# Designing an antibody Fv against Pyrococcus abyssi QueD

The target was the putative 6-carboxy-5,6,7,8-tetrahydropterin synthase (QueD) of Pyrococcus abyssi.

Target sequence: MKRVVSIKRRIYWTKEFDSSHFLELEYESKCRRLHGHTYRVEVEIEGEPNEHGMIFDFNHLSELIKTLDHKVIVSEKWVRYEEGYVLIEKNDKLLKLPRSEVVVIDKPNVTAEYIAEWISERILENAGENVREIRVRVWEDPRSYAEITLTLKPQGS

Starting heavy and light variable domains, each numbered sequentially: VH: QVQLVESGGGVVQPGRSLRLSCTASGFTFSSYRMHWVRQAPAKGLEWVAVISYDGSNKYYADSVKGRFTFSRDNSQDTLYLQLNSLRPEDTAVYYCAKVYYSGEWYFDYWGQGTMVTVSS VL: AIRMTQSPSSFSASTGDRVTITCRASQGISSYVAWYQQKSGKAPKFLIYKASTLQSGVPSRFSGSGSGTDFTLTINSLQSEDFATYYCQQYYSYPLTFGQGTRVEIT

Computed backbone of the complex, before any changes:
Amino acid sequence: MKRVVSIKRRIYWTKEFDSSHFLELEYESKCRRLHGHTYRVEVEIEGEPNEHGMIFDFNHLSELIKTLDHKVIVSEKWVRYEEGYVLIEKNDKLLKLPRSEVVVIDKPNVTAEYIAEWISERILENAGENVREIRVRVWEDPRSYAEITLTLKPQGS
Amino acid sequence: QVQLVESGGGVVQPGRSLRLSCTASGFTFSSYRMHWVRQAPAKGLEWVAVISYDGSNKYYADSVKGRFTFSRDNSQDTLYLQLNSLRPEDTAVYYCAKVYYSGEWYFDYWGQGTMVTVSS
Amino acid sequence: AIRMTQSPSSFSASTGDRVTITCRASQGISSYVAWYQQKSGKAPKFLIYKASTLQSGVPSRFSGSGSGTDFTLTINSLQSEDFATYYCQQYYSYPLTFGQGTRVEIT
């Protein structure tokens, strides 16, 4: 320890999930059509071990991503609810899907950036005071990703 | 880490108004659907209202529709509930509550509540 | 509105007992049920969603089951901190509705 100035601890986790979506765009694009991706999510969390010796429980990450897997992801702005169903109306689409097959995110669109934000927010909700930074990358394909980094203020320290 | 703190409760006469507030911290407030739930003294829980993440959509219980107005200020991480034309049956502790996301309407975090008493 | 009927409304129990609380919906609601614990003078505490999935940090002695109209919350070996009022809640459709509550009291 005499040669060590400080210790910085990070964990890394990754998982793929299959989802479909479309974008709300005012210009012509094939991304306006319902289509699918095999997304890859990468999560990095910096902090100190908690009372169990973990910075963050990987099982919570797995459970979170499971909620997105094999689902249609839509914006809250495009939906109405009918008992047991989600009605999706946007652009020239009208879809009625069982509620269990849809993930409604509280974002105005379903871009990789907003999916990454949505994931980072659910991670933050479950982060203890031992966590200092949350980084989320969402890959739509092998060449491109969106990244969100949350830097957390220490509370009471 | 999630905190919700209600305020603005008090004792008022029937027909009067109050404005309740709820301040939020520990999560990205502007990205979450929010609710009010109330509990009359020694009674069960009653859902009151919901507001979308950006405030554009609101829905109310029939018992308060037309009298209560839900709003939010995402720049201040604050919810408001305007209680107009108050009745004795509106006497309750008022909780603000957070859902996990707008597709799942169970309340994973609650505030401590603020008491509203409507009596002559 | 979907009515949620809990039974019993109250009962007495001792530490170590197995406690079962039931909740019946007035129509089919799939598995869209949550359970809450409320201690006197406190806000409700979230326990279970989707009828049977425990929230992180909830002791494993709590379990939930059911689908359709009939749901149960079970506490397997009651602890002193479990004396409280328990509520079920449907989140199948608006308006969201709760059961009237079940008070678990010490014998």

All structures and binding effects described here were computed rather than measured.

## The heavy-chain margins

The first step was heavy Tyr59→Gln, at a CDR-H2 position with no stable contact with the target. What the mutation did was boost predicted binding, and the variant became the baseline, the design on which further mutations were made and judged. Gln59 did not engage the target either, although heavy Tyr32 now rested against target Glu125. The contacts offered no clear explanation, so the effect may have been indirect.

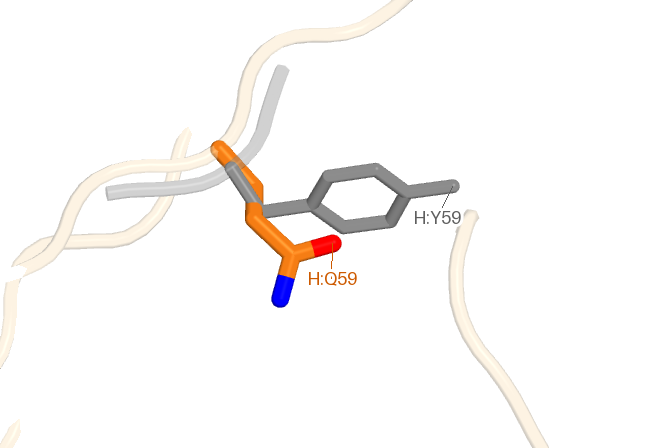
Heavy Tyr59→Gln, with the old side chain in gray and the new in orange; target residues, blue in close-ups, are too distant to appear. In every panel, a dashed line is a polar contact in that particular model; the description keeps to bonds found in a majority of the models.

The next step paired heavy Val50→Thr in CDR-H2 with heavy Tyr106→Ala in CDR-H3. Neither original residue touched the target consistently. In silico, the variant's affinity was on par with the baseline, and it was not kept. The replacements also stayed clear of the target, while heavy Ser102 lost its packing against target Glu76. Apparently the interface did not depend on either original side chain.

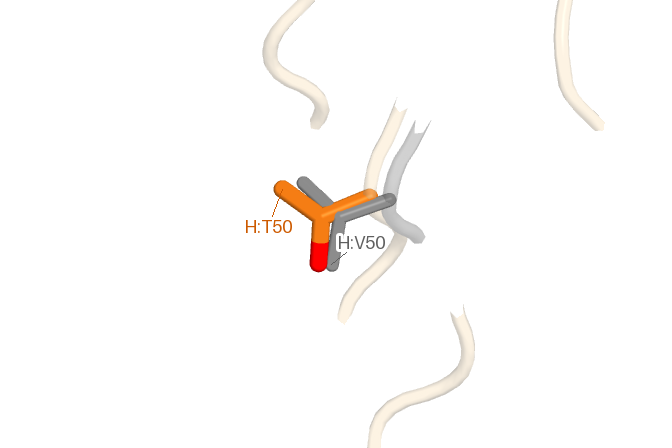
Heavy Val50→Thr, with no target residue near enough to be drawn.

Heavy Thr28→Arg altered a CDR-H1 residue that lay against Glu121 in a target helix. With this mutation, predicted affinity fell steeply, and Thr28 was retained. The complex could not be modelled reliably, so no new contacts could be assigned. Arginine might seem a natural partner for glutamate, but it may have been too large for a site that suited a compact threonine.

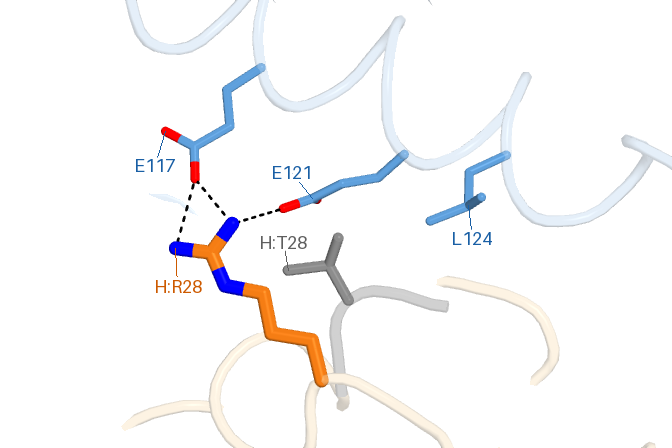
Heavy Thr28→Arg, with target Glu117, Glu121 and Leu124.

## Around target Arg99 and Tyr81

Heavy Val50→Thr was then combined with light Tyr91→His. Val50 had no regular partner, whereas Tyr91, in CDR-L3, hydrogen-bonded through its backbone to target Arg99. The pair left the Fv an equally good binder in the prediction, and the baseline stood. His91 kept the bond, as a main-chain interaction can when the side chain changes. Elsewhere, gains and losses may have balanced: heavy Tyr100 and Tyr101 reached target Leu64 and Thr67, for example, while heavy Ser102 let go of target Tyr81 and Val104.

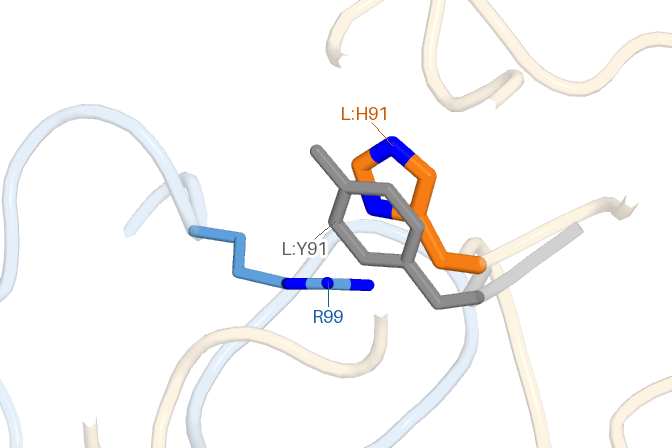
Light Tyr91→His, with target Arg99.

Another step joined heavy Val50→Thr to heavy Glu104→Thr. Of the original residues, only Glu104 approached the target, grazing its Arg99. The effect was to reduce predicted binding, and the pair was dropped. Neither threonine made a lasting contact; heavy Tyr32 lost its packing against target Glu125, and heavy Ser102 its backbone bond to target Tyr81. Removing a negative charge near target Arg99 was a plausible cause, though Glu104→Thr was never tested alone.

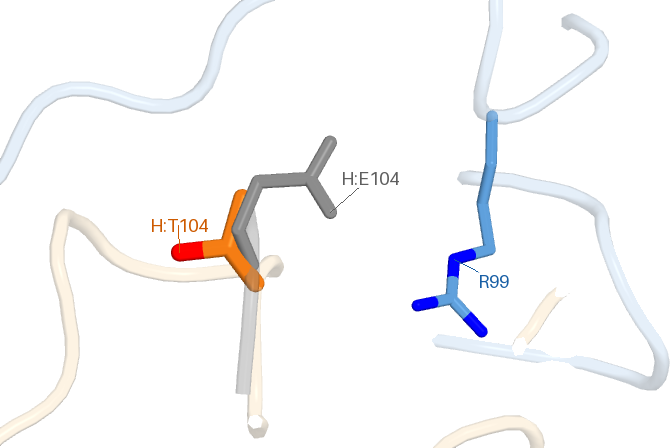
Heavy Glu104→Thr, with target Arg99.

Heavy Val50→Tyr placed an aromatic ring where valine had stood apart from the target. The variant's computed affinity declined relative to the baseline, which was retained. Tyr50 only brushed target Tyr81, and heavy Ser102 exchanged its packing against target Val104 for a hydrogen bond to that residue's backbone. Since threonine, similar in size to valine, had been tolerated in some pairings, the ring probably crowded neighbouring residues.

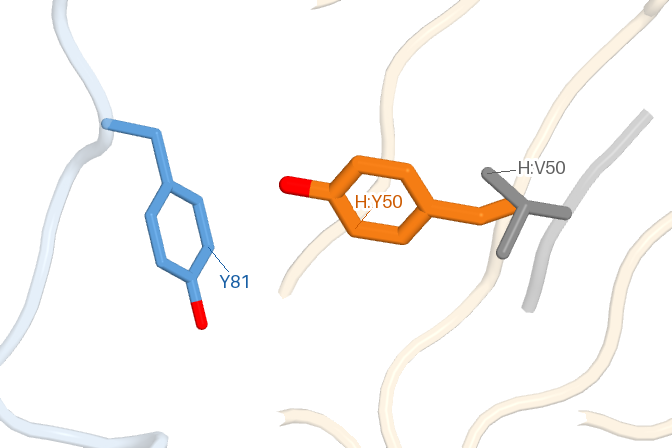
Heavy Val50→Tyr, with target Tyr81.

## Around target Lys77 and Asp106

Heavy Val50→Thr was next paired with heavy Ser56→Asp, both at CDR-H2 positions without a persistent target contact. Through these mutations the predicted affinity rose slightly, and both entered the baseline. Asp56 formed a salt bridge with target Lys77, already the partner of heavy Asp54, while Thr50 remained out of contact. Heavy Tyr32 lost a hydrogen bond to target Arg122, and heavy Ser102 withdrew from target Tyr81 and Val104. The new charge pair may have narrowly outweighed these losses, but the contributions of the two mutations were not separated.

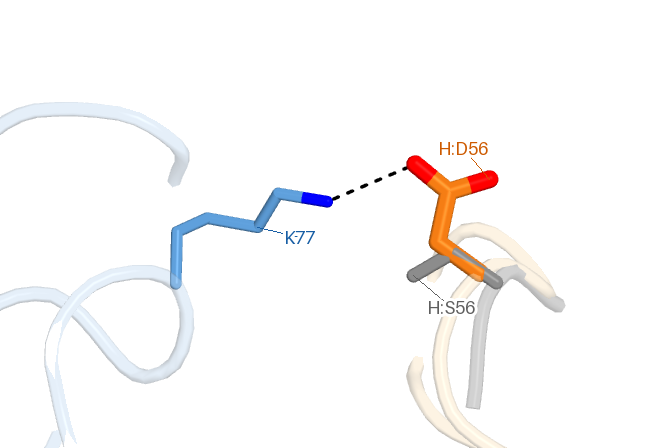
Heavy Ser56→Asp, with target Lys77.

The following step made heavy Asp56→Ser and heavy Ser102→Thr. Asp56 had bridged to target Lys77, and Ser102 had bonded to target Asp106 through both backbone and side chain. The mutations left predicted binding about as strong as before and were not adopted. Ser56 hydrogen-bonded to target Lys77. Thr102 still bonded to target Asp106 and also packed against it and target Glu76, Val104 and Ile105. That packing may have offset both the missing salt bridge and heavy Tyr53's lost contact with target Glu76 and Lys77.

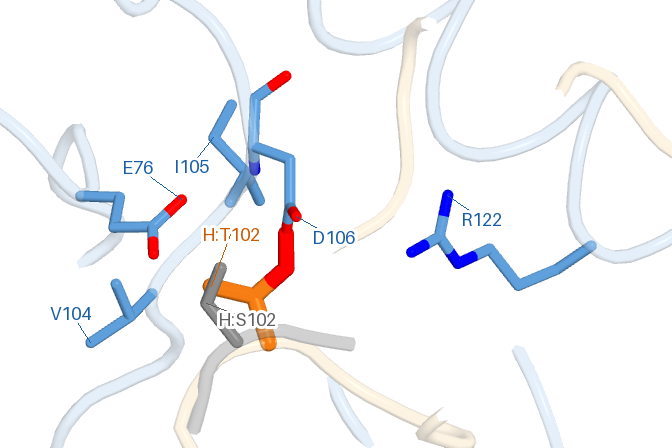
Heavy Ser102→Thr, with target Glu76, Val104, Ile105, Asp106 and Arg122.

## CDR-H1 and the target helix

Heavy Tyr32→Lys replaced a ring that lay across target Glu121, Arg122 and Glu125, with hydrogen bonds to Glu125 and the Glu121 backbone. What this did was weaken predicted binding, so the tyrosine stayed. Lys32 formed a salt bridge with target Glu125 but also sat near the positive charge of target Arg122, and the ring's packing was gone. On a helix displaying both charges, a neutral aromatic residue probably fitted better because it could contact both without repulsion.

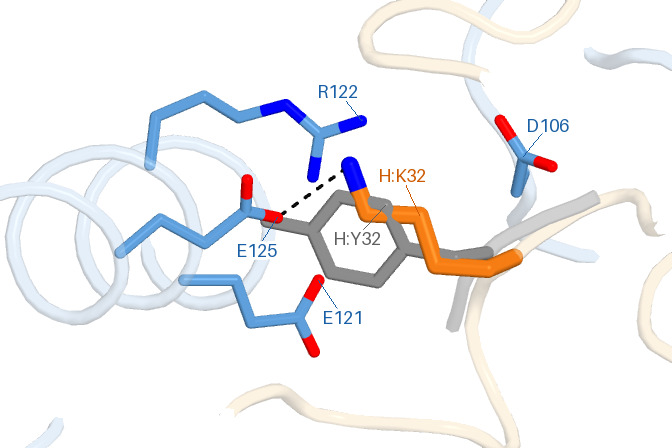
Heavy Tyr32→Lys, with target Asp106, Glu121, Arg122 and Glu125.

## The CDR-H2 and CDR-H3 surface

Heavy Tyr53→Trp was tried with heavy Asp56→Ser. Tyr53 had rested on target Glu76, Lys77, Asp106 and Lys107, and Asp56 had paired with that same Lys77. In silico, affinity stayed level with the baseline, which was kept. Trp53 preserved the packing, extended it to target Pro108 and hydrogen-bonded to target Glu76, while Ser56 hydrogen-bonded to target Lys77. The larger ring seemed to fit, but the loss of the salt bridge and of hydrogen bonds from heavy Tyr32 and Ser102 may have cancelled any benefit.

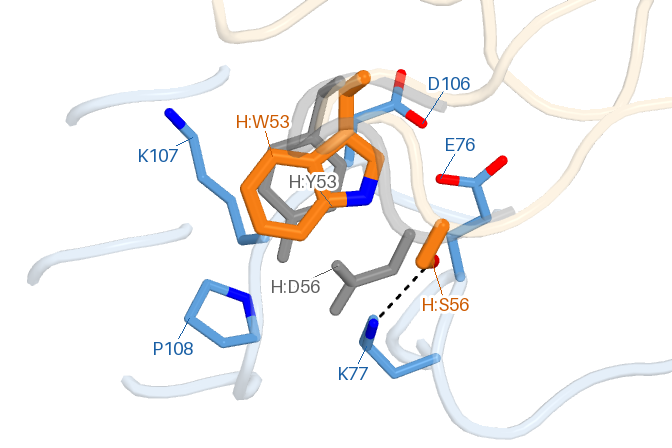
Heavy Tyr53→Trp and Asp56→Ser, with target Glu76, Lys77, Asp106, Lys107 and Pro108.

Heavy Asp56→Ser then accompanied heavy Val99→Glu, changing the partner of target Lys77 and a CDR-H3 residue with no sustained target contact. Modified in this way, the Fv fell in predicted affinity, and the variant was discarded. Ser56 again hydrogen-bonded to target Lys77. Glu99 found no partner on the target, and its neighbour, heavy Tyr100, lost its hold on target Arg122 and Glu125. Because Asp56→Ser had been tolerated in other pairs, the likelier cause was a charge at a formerly hydrophobic position unsettling the loop.

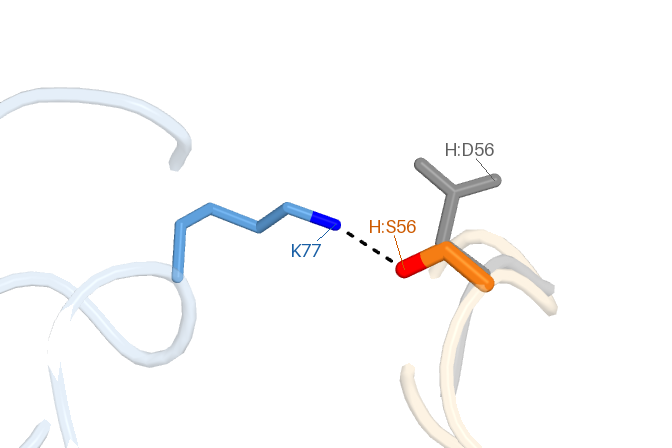
Heavy Asp56→Ser, with target Lys77.

Heavy Asp56→Ser and heavy Ser102→Gly altered the side chains bonded to target Lys77 and Asp106, respectively. They left the Fv a comparable binder in the model and were not carried forward. Ser56 made a hydrogen bond in place of the salt bridge, Gly102 kept the backbone bond to target Asp106, and the backbone of heavy Arg33 gained a bond to that aspartate. The hydroxyl at heavy position 102 therefore appeared dispensable.

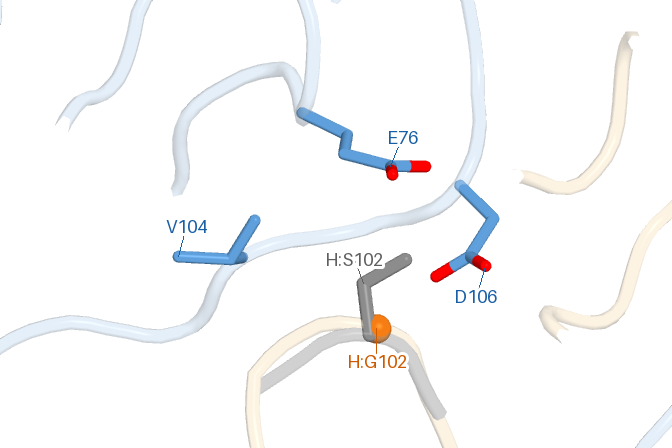
Heavy Ser102→Gly, with target Glu76, Val104 and Asp106.

The next step combined heavy Asn57→Lys, Tyr100→Trp and Gly103→Asn. Asn57 had no settled contact. Tyr100 lay against target Arg122 and Glu125, its backbone bonded to the former, and the Gly103 backbone bonded to target Arg99. Their joint effect was to boost predicted binding slightly, and all three joined the baseline.

Heavy Lys57 formed a salt bridge with target Glu76 and hydrogen bonds to the backbones of target Glu76 and Val79. Heavy Trp100 gave up target Glu125 but kept Arg122 and spread onto target Leu64, Thr67 and Trp118, a largely nonpolar patch suited to an indole ring. Heavy Asn103 retained the bond to target Arg99, added one to the backbone of target Val102 and leaned on target Val104. Any of these could have contributed, perhaps partly offset by contacts lost at heavy Tyr53 and Ser102.

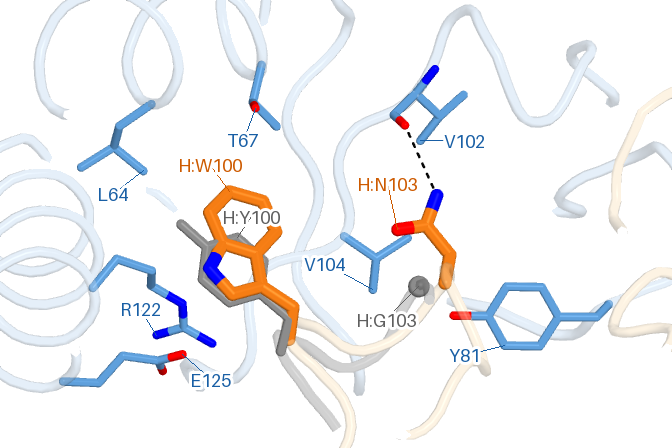
Heavy Tyr100→Trp and Gly103→Asn, with target Leu64, Thr67, Tyr81, Val102, Val104, Arg122 and Glu125.

## The CDR-H2 and CDR-L1 edges

Heavy Asp56→Ser was then paired with light Ser31→Asp. Asp56 still bridged to target Lys77, while light Ser31 had no firm contact. Computed affinity was on par with the baseline, and neither mutation was kept. Neither new residue engaged the target, but heavy Lys57 came to rest against target Lys77. The salt bridge from heavy position 56 thus seemed a modest contributor at most.

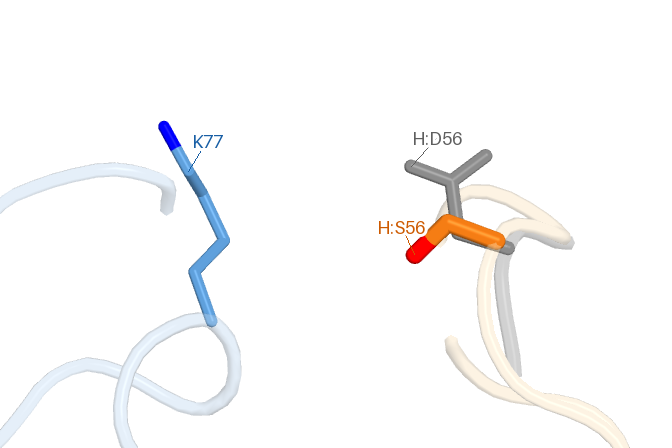
Heavy Asp56→Ser, shown with target Lys77.

## The whole interface

The best design carried heavy Val50→Thr, Ser56→Asp, Asn57→Lys, Tyr59→Gln, Tyr100→Trp and Gly103→Asn, with the light chain unchanged. It was predicted to bind far better than the starting Fv, and its interface was modelled with confidence.

Final sequences: VH: QVQLVESGGGVVQPGRSLRLSCTASGFTFSSYRMHWVRQAPAKGLEWVATISYDGDKKQYADSVKGRFTFSRDNSQDTLYLQLNSLRPEDTAVYYCAKVWYSNEWYFDYWGQGTMVTVSS VL: AIRMTQSPSSFSASTGDRVTITCRASQGISSYVAWYQQKSGKAPKFLIYKASTLQSGVPSRFSGSGSGTDFTLTINSLQSEDFATYYCQQYYSYPLTFGQGTRVEIT

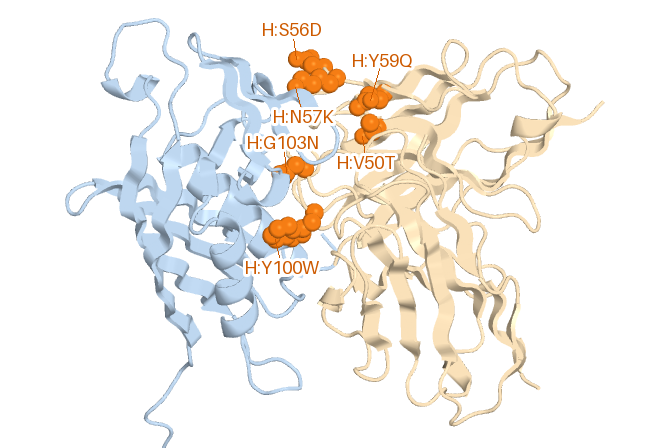
The final complex, with the target in pale blue, the binder in pale orange and the side chains that differ from the start as orange spheres.

For this target, the predictions favored aromatic packing bordered by complementary charges. The target helix bearing Glu121, Arg122 and Glu125 was best met by a compact heavy Thr28 and aromatic heavy Tyr32 and Trp100, with heavy Lys98 pairing with target Glu125. Heavy Tyr101 covered target Val103, Val104 and Trp118. Target Arg99 was held by the rings of heavy Trp105 and light Tyr32, and by backbone bonds from heavy position 103 and light positions 91 and 92. Several of these residues were never mutated, so their importance was inferred from contacts alone.

Opposite target Glu76 and Lys77, the favored design offered positive heavy Arg33 and Lys57 and negative heavy Asp54 and Asp56, although the added charges came only within combinations giving slight gains. Glutamine was preferred to tyrosine at heavy position 59, for no evident reason. In the combinations tried, heavy position 53 accepted tyrosine or tryptophan, and heavy position 102 accepted glycine, serine or threonine.

The predictions disfavored arginine at heavy position 28 most strongly, and also lysine at heavy 32 and a bulky ring at heavy 50. Less certainly, they argued against adding a negative charge at heavy 99 or removing the one at heavy 104.